# Shaping a minibinder against hemerythrin

The target is hemerythrin: MSLIKWNDSFSVKVAEIDKQHQKLIVMINDLNDAMKQGKGKDVLGKIINGLVEYTATHFKTEENYFKQFNYPQALAHKKEHDAFVQKVSEFKDEFEKGKISLTLEVMKFLSDWLRNHIKGTDKHYSQFFNEHGLK

The starting minibinder: LPPEAERLMQEYKNIVDNAIRTGLMTEDEVQRAAERNFGLSMVGIEEYAEEKGLSDGEIFAIIDVVAKFFLREFKRFQDWLRANQ

Co-folded model of the target and the binder:
């Protein structure tokens, strides 16, 4: 049973990017499944490492398209990406130092990211990318 | 809020109250209880959303409220633990 189910309201109308966003949803659901058993901390290291890989792949994909098409809001969008990268780095450091409350903080952070960035900021580029032939 | 999520939130508050009163639970045990009750609260949210016809935005708002509750209650335990060391 999934905490977050992918549906069309998440779509940014670009198939490659939608697929990458679905990978984040899988990570959120996996963390919640472990939390239901009180075992979120036991998988948290894997989740944080997965987020590091996700940012390297996914943000690069979006930022390369911003550069290719000269997206007007590229700099403002990249600032959100940079903040995410910094926050994931902080989570990794805190995890290695044994911070106990980190699991819930990571879950809330990722939920906020889905709501505000993926369903918000990322939607701003949908029409622009589509007008440049990216679907 | 879904009634089952409200029950699990109240249950966790009682667990924290008892942990502070008795001093018998470790920080790890109190954290794992927060994880379990949060995760179980999320199961009931899908059924609640279908019954109420909730949007994704409304679901995320519920997740935010519930997550903040568990973080606040766990912080209350951590503050007590810090003050008694």
């Amino acid at each position: 049973m999934s905490l977050i189910k992918w549906n069309d309201s998440f779509s940014v109308k670009v198939a490659e990017i939608d697929k990458q966003h679905q990978k984040l949803i899988v990570m959120i659901n996996d963390l919640n499944d472990a939390m239901k058993q009180g075992k979120g901390k036991d998988v948290l290291g894997k989740i944080i490492n997965g987020l590091v890989e996700y940012t390297a792949t996914h943000f690069k994909t979006e930022e390369n398209y911003f550069k290719q098409f000269n997206y007007p809001q590229a700099l403002a969008h990249k600032k959100e990406h940079d903040a995410f990268v910094q926050k994931v780095s902080e989570f990794k450091d805190e995890f290695e130092k044994g911070k106990i409350s980190l699991t819930l903080e990571v879950m809330k952070f990722l939920s906020d990211w889905l709501r505000n960035h993926i369903k918000g900021t990322d939607k701003h580029y949908s029409q622009f990318f589509n007008e440049h032939g990216l679907k | 809020l879904p009634p089952e999520a409200e029950r699990l939130m109240q249950e966790y508050k009682n667990i924290v109250d008892n942990a502070i009163r008795t001093g018998l639970m470790t920080e790890d045990e109190v954290q794992r209880a927060a994880e379990r009750n949060f995760g179980l609260s999320m199961v009931g949210i899908e059924e609640y959303a279908e019954e109420k016809g909730l949007s994704d935005g409304e679901i995320f708002a519920i997740i935010d409220v519930v997550a903040k509750f568990f973080l606040r209650e766990f912080k209350r335990f951590q503050d007590w633990l810090r003050a008694n060391q």

All structures and binding changes described here are computed predictions, not experimental observations.

## Helix 3 and its partner, helix 2

The starting design serves as the current lead. The first change is F74Y, on binder helix 3, where Phe74 rests against the target's Ile100 and Ser101. It likely makes the binder neither tighter nor looser, and is not kept. Tyr74 stays against Ser101 but loses Ile100, and its added hydroxyl appears to bring no benefit.

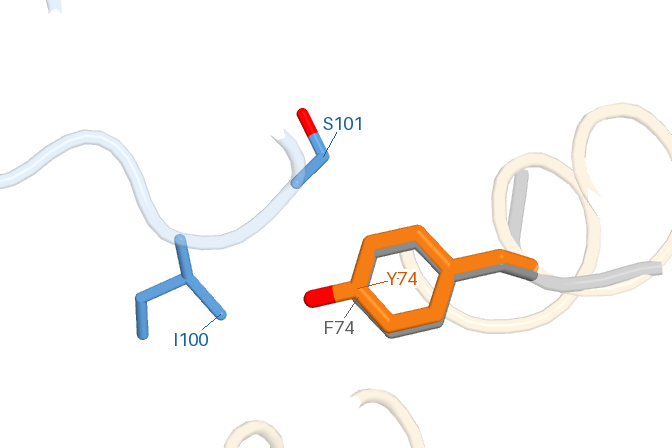
F74Y beside target Ile100 and Ser101, with the old side chain in gray, the new one in orange and target residues in blue. Dashes in these pictures mark polar contacts in a single prediction; the text follows the consensus of the predictions, so the two can differ.

A61V enlarges a helix 3 residue that only grazes the target's Arg115. Its predicted binding is about the same as the current lead's, so Ala61 stays. Val61 also just grazes Arg115, which suggests that a little extra bulk here adds no useful packing.

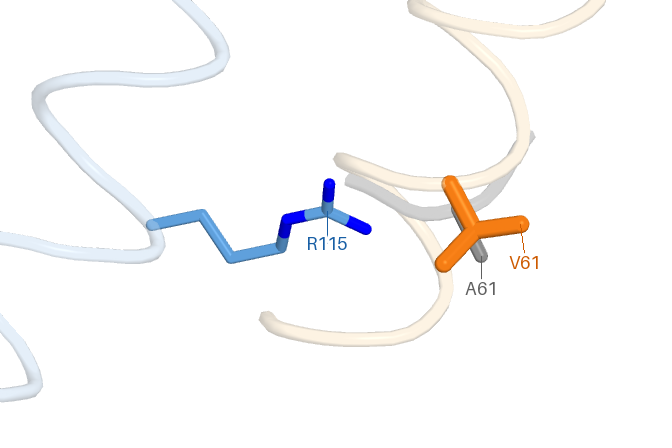
A61V beside target Arg115.

The next variant pairs M42L on helix 2 with L71D on helix 3. Met42 lies against the target's Leu3, and Leu71 against its Leu104. The variant is predicted to associate far less readily than the current lead and is dropped. No reliable bound arrangement emerges. Placing a charged aspartate beside a hydrophobic leucine is plausibly costly, but either change could be responsible.

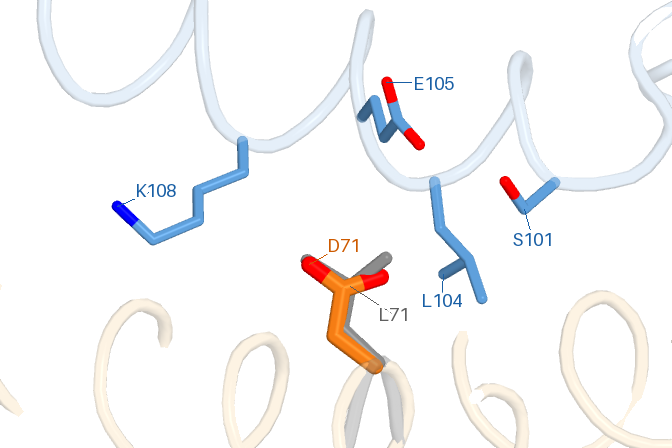
L71D laid onto the earlier design's pose, with target Ser101, Leu104, Glu105 and Lys108.

## Facing the target's N-terminus

E46M replaces a helix 2 glutamate that leans on the target's Lys5. This change likely makes the binder tighter, and the variant becomes the current lead. Met46 now meets target Leu3, a nonpolar pairing that may explain the gain. Other contacts rearrange too: binder Gly39 gains a backbone hydrogen bond to target Asn32, while binder Phe60 leaves target Ile4 and Phe10 and settles against Asp112.

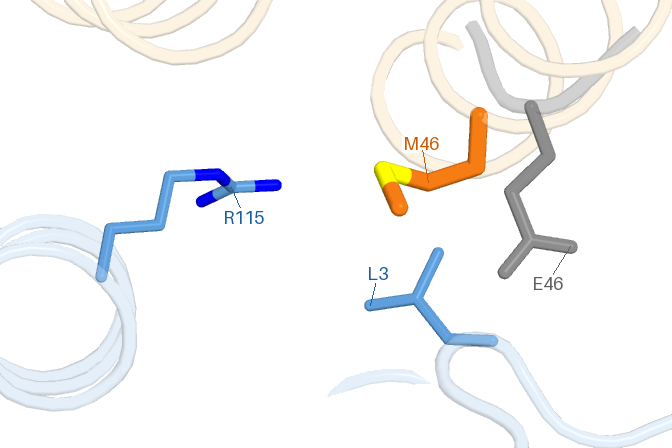
E46M with target Leu3 and Arg115, the old binder laid onto the new pose.

M42K puts a lysine where the binder's Met42 touches target Leu3. The prediction flags it as probably far looser than the current lead, and Met42 stays. Lys42 actually reaches more of the target, touching Leu3, Asn32 and Met107 and hydrogen bonding to Asn32. More contacts need not mean a better interface: drawing a charge out of water into a largely nonpolar site probably costs more than the hydrogen bond returns.

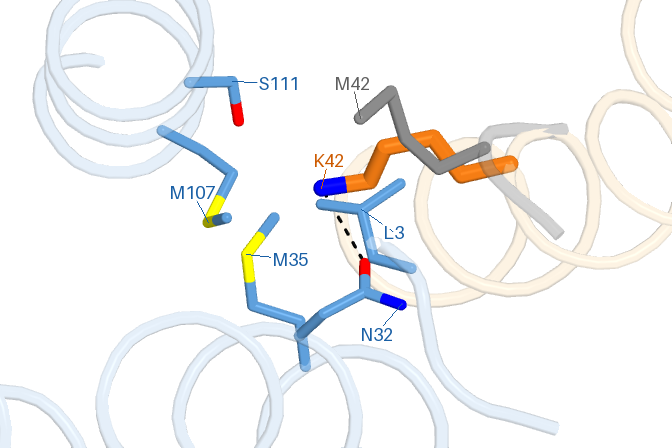
M42K among target Leu3, Asn32, Met35, Met107 and Ser111.

## Around the target's Met35 and Ile100

E35Q and F38I come together on helix 2. The binder's Glu35 hydrogen bonds to target Thr103 and the backbone of Gly40 and Lys41, while its Phe38 nestles against target Met35, Leu104 and Met107. This variant is expected to associate far less readily than the current lead and is set aside. Gln35 keeps the hydrogen bond to Gly40 but loses the others, and Ile38 no longer reaches Met107. Both a weaker polar anchor and thinner packing may contribute.

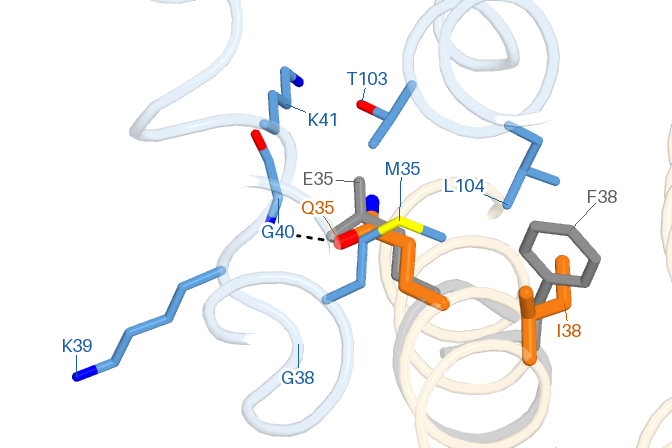
E35Q and F38I with target Met35, Gly38, Lys39, Gly40, Lys41, Thr103 and Leu104.

F38Y adds a hydroxyl to that same binder ring, and F60K replaces the helix 3 phenylalanine lying on target Asp112. Together they likely make the binder far looser than the current lead, so neither is kept. The variant has no dependable pose from which to read contacts. A hydroxyl may be unwelcome in the hydrophobic patch, or Lys60 may be repelled by the target's nearby Arg115.

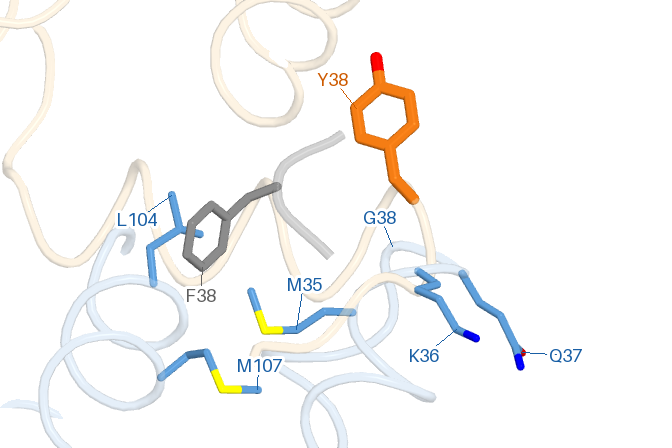
F38Y laid onto the earlier design's pose, with target Met35, Lys36, Gln37, Gly38, Leu104 and Met107.

Q31P changes a helix 2 glutamine that sits against target Ile100. In predicted binding it is probably indistinguishable from the current lead, which stays unchanged. Pro31 still touches Ile100, although the salt bridge from binder Asp28 to target Lys41 disappears, as does the hydrogen bond from binder Arg32 to target Gly38. Proline usually strains a helix, and the contacts do not explain why it is tolerated here.

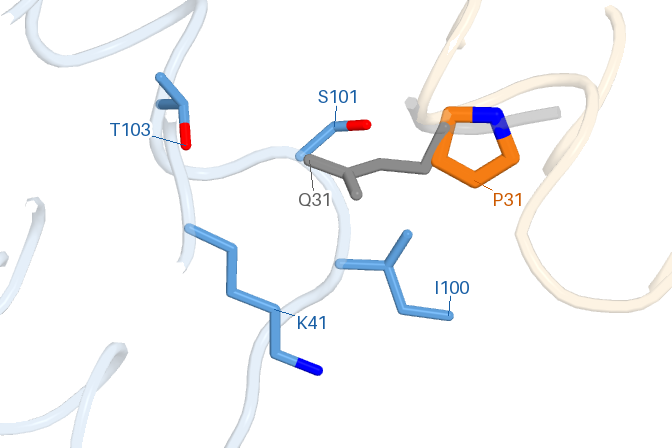
Q31P with target Lys41, Ile100, Ser101 and Thr103.

## The flanks at the target's Lys36 and Arg115

V43E and F60N alter both helices at once. The binder's Val43 only brushes target Leu3, Asn32 and Lys36, and its Phe60 lies on target Asp112. The variant is predicted to associate far more readily than the current lead and takes its place, with E46M retained. Glu43 forms a salt bridge with target Lys36, despite the like charge of nearby Asp33. Asn60 rests against target Arg115 and hydrogen bonds to Asn116. Both changes seem to match polar side chains to polar surface, though neither can be credited alone.

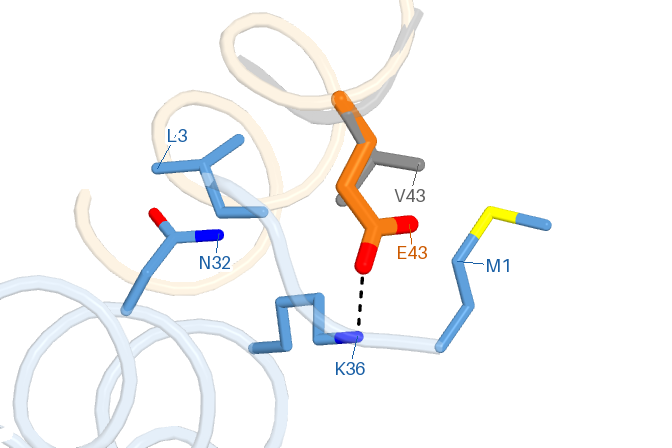
V43E with target Met1, Leu3, Asn32 and Lys36.

Next, Q31L changes the binder residue on target Ile100, while N60T replaces the asparagine that meets target Arg115 and Asn116. The pair likely leaves the binder neither tighter nor looser than the current lead and is not adopted. Leu31 keeps the Ile100 contact, whereas Thr60 loses the hydrogen bond and only skims the target. That bond may therefore be dispensable, unless the leucine makes up for it.

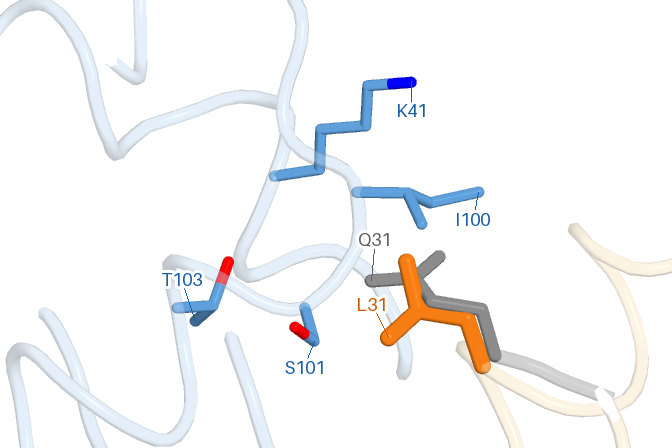
Q31L with target Lys41, Ile100, Ser101 and Thr103.

E43P and D64N each replace an acidic binder residue: Glu43 forms a salt bridge with target Lys36, and Asp64 with target Lys108. This variant is flagged as probably far looser than the current lead and is dropped. Neither new residue holds a lasting contact, the binder shifts on the target, and its Gly39 loses the hydrogen bond to target Asn32. Lost charge pairing is a reasonable explanation, and proline may also distort helix 2.

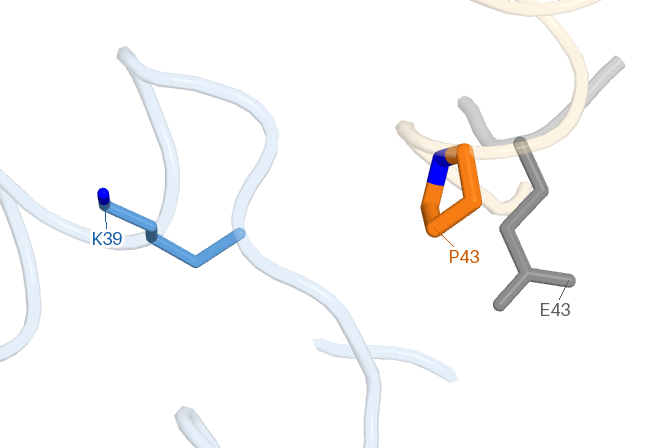
E43P with target Lys39, the old binder laid onto the new pose.

## Between the target's Leu3, Asn32 and Lys108

M42R comes with A67L. The binder's Met42 touches target Leu3, and its Ala67 sits against target Lys108. The variant is expected to associate far less readily than the current lead, and both changes are discarded. No trustworthy pose is found. Arginine may pay the same price for its charge as lysine did at position 42, and leucine may crowd Lys108, but their effects cannot be separated.

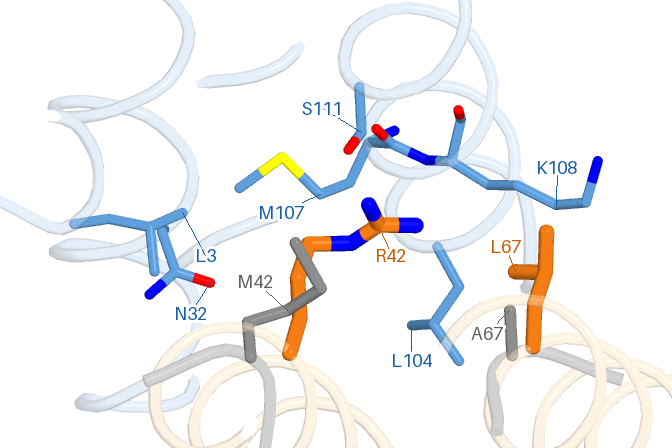
M42R and A67L laid onto the earlier design's pose, with target Leu3, Asn32, Leu104, Met107, Lys108 and Ser111.

M42W, made alone, swaps the binder's methionine on target Leu3 for a large aromatic residue. It likely makes the binder far looser than the current lead and is not kept. Trp42 finds no stable contact and the pose moves, separating binder Arg36 and Leu40 from target Lys36, and binder Gly39 from target Asn32. Being hydrophobic is apparently not enough here, and the site seems to need a slim, flexible side chain.

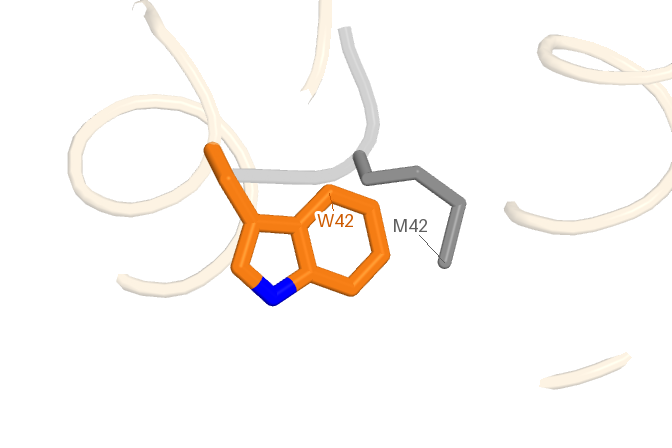
M42W, the old binder laid onto the new pose, with no target residue close enough to be drawn.

G39A and G44A add methyl groups along helix 2. Gly39 makes a backbone hydrogen bond to target Asn32, while Gly44 has no regular partner on the target. Predicted binding is about level with the current lead, so the glycines stay. Ala39 trades the hydrogen bond for packing against target Asn32, Met35 and Lys36, and Ala44 remains out of contact. The gain and the loss may roughly cancel.

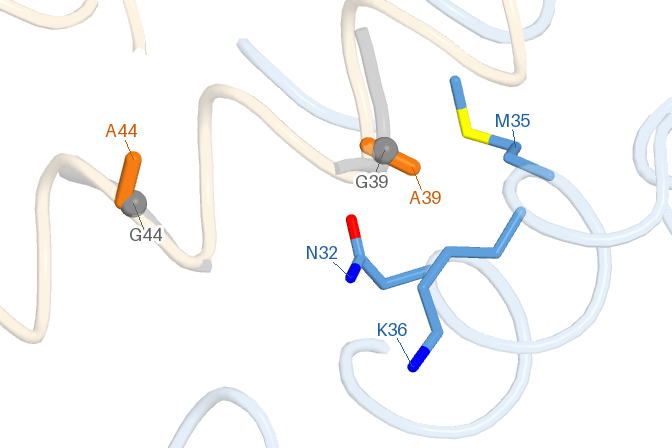
G39A and G44A with target Asn32, Met35 and Lys36.

## The rim and center of the interface

E27R and N60R introduce arginines on helices 2 and 3. Glu27 only grazes target Ile100, whereas Asn60 touches target Arg115 and hydrogen bonds to Asn116. The variant is predicted to associate far less readily than the current lead and is dropped. It cannot be placed on the target with confidence. Repulsion between Arg60 and target Arg115 would fit the earlier variant containing F60K, although in both cases another change clouds the reading.

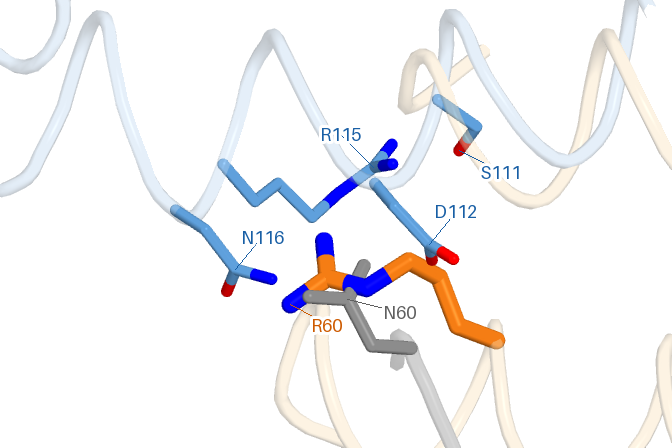
N60R laid onto the earlier design's pose, with target Ser111, Asp112, Arg115 and Asn116.

F38W enlarges the binder ring that lies on target Met35, Leu104 and Met107. It likely makes the binder looser than the current lead, so Phe38 stays. Trp38 retains those partners and also reaches target Lys108, but binder Phe70 loses its contact with Leu104. The larger ring may disturb packing that is already well fitted.

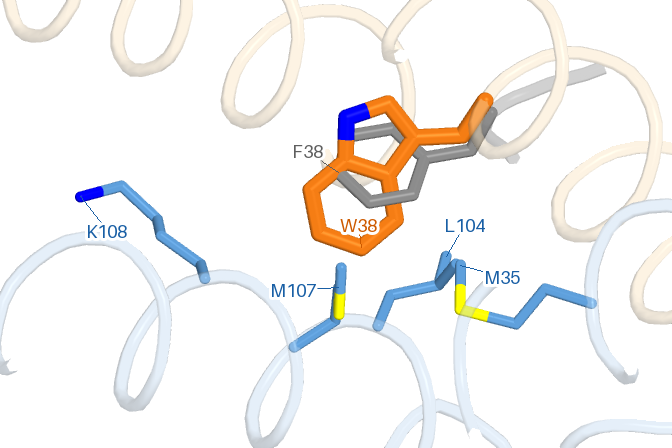
F38W among target Met35, Leu104, Met107 and Lys108.

E47F replaces a helix 2 glutamate that has no consistent contact with the target. The prediction marks it as probably indistinguishable from the current lead, and it is not carried forward. Phe47 finds no steady partner either. Unlike the neighboring Met46, it seems to have no nonpolar target surface to settle on.

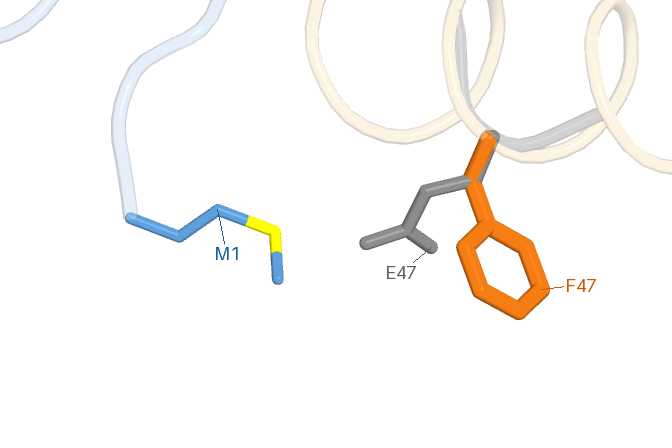
E47F with target Met1.

E35F is combined with M42I. The binder's Glu35 hydrogen bonds to target Gly40, Lys41 and Thr103, and its Met42 rests on target Leu3. This variant is expected to associate far less readily than the current lead and is set aside. Phe35 spreads over target Met35, Gly40, Lys41, Thr103 and Leu104 but makes none of glutamate's hydrogen bonds, while Ile42 still touches Leu3. Covering backbone groups without satisfying them is probably costly, and the branched isoleucine may also fit poorly.

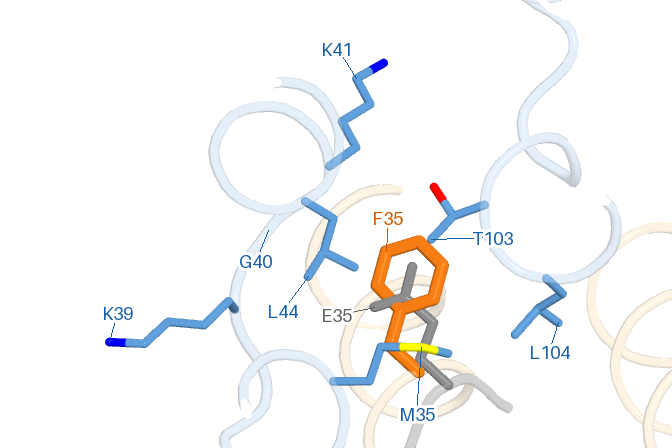
E35F among target Met35, Lys39, Gly40, Lys41, Leu44, Thr103 and Leu104.

## The whole interface

The best design overall carries E46M, V43E and F60N. It is predicted to bind far better than the starting design, and its interface is modelled with confidence.

Its sequence is: LPPEAERLMQEYKNIVDNAIRTGLMTEDEVQRAAERNFGLSMEGIMEYAEEKGLSDGEINAIIDVVAKFFLREFKRFQDWLRANQ

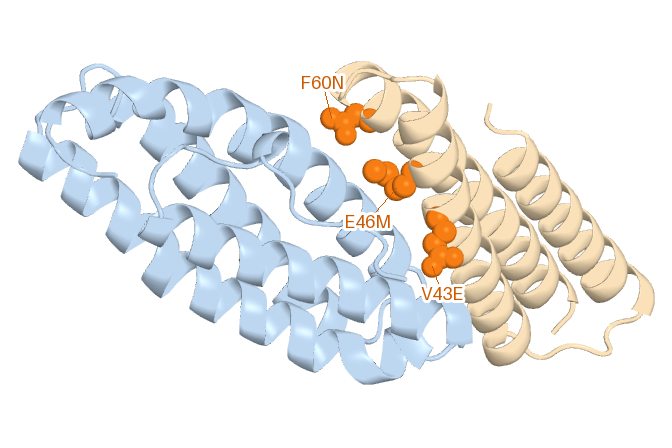
The final complex, with the target in pale blue, the binder in pale orange and the side chains changed by V43E, E46M and F60N as orange spheres.

The predictions favor a binder whose helix 2 presents closely fitted nonpolar side chains: Phe38 against the target's Met35, Leu104 and Met107, Met42 against its Leu3, and Met46 against its Leu3 and Ile4. They also favor keeping Glu35 as a polar anchor to target Thr103 and the backbone of Gly40 and Lys41, although that evidence comes only from paired changes.

Around this center, the favored design has acidic residues facing the target's lysines, with Glu43 at Lys36 and Asp64 at Lys108. A small, neutral polar residue such as asparagine or threonine appears to suit binder position 60. These preferences also rest on paired changes. Binder positions 31, 39, 44, 47, 61 and 74 accept the substitutions tried, with no predicted gain.

The predictions argue most directly against lysine or tryptophan at binder position 42 and tryptophan at 38. With less certainty, they argue against a positive charge at 60, a negative charge at 71, and the loss of the carboxylates at 35, 43 and 64.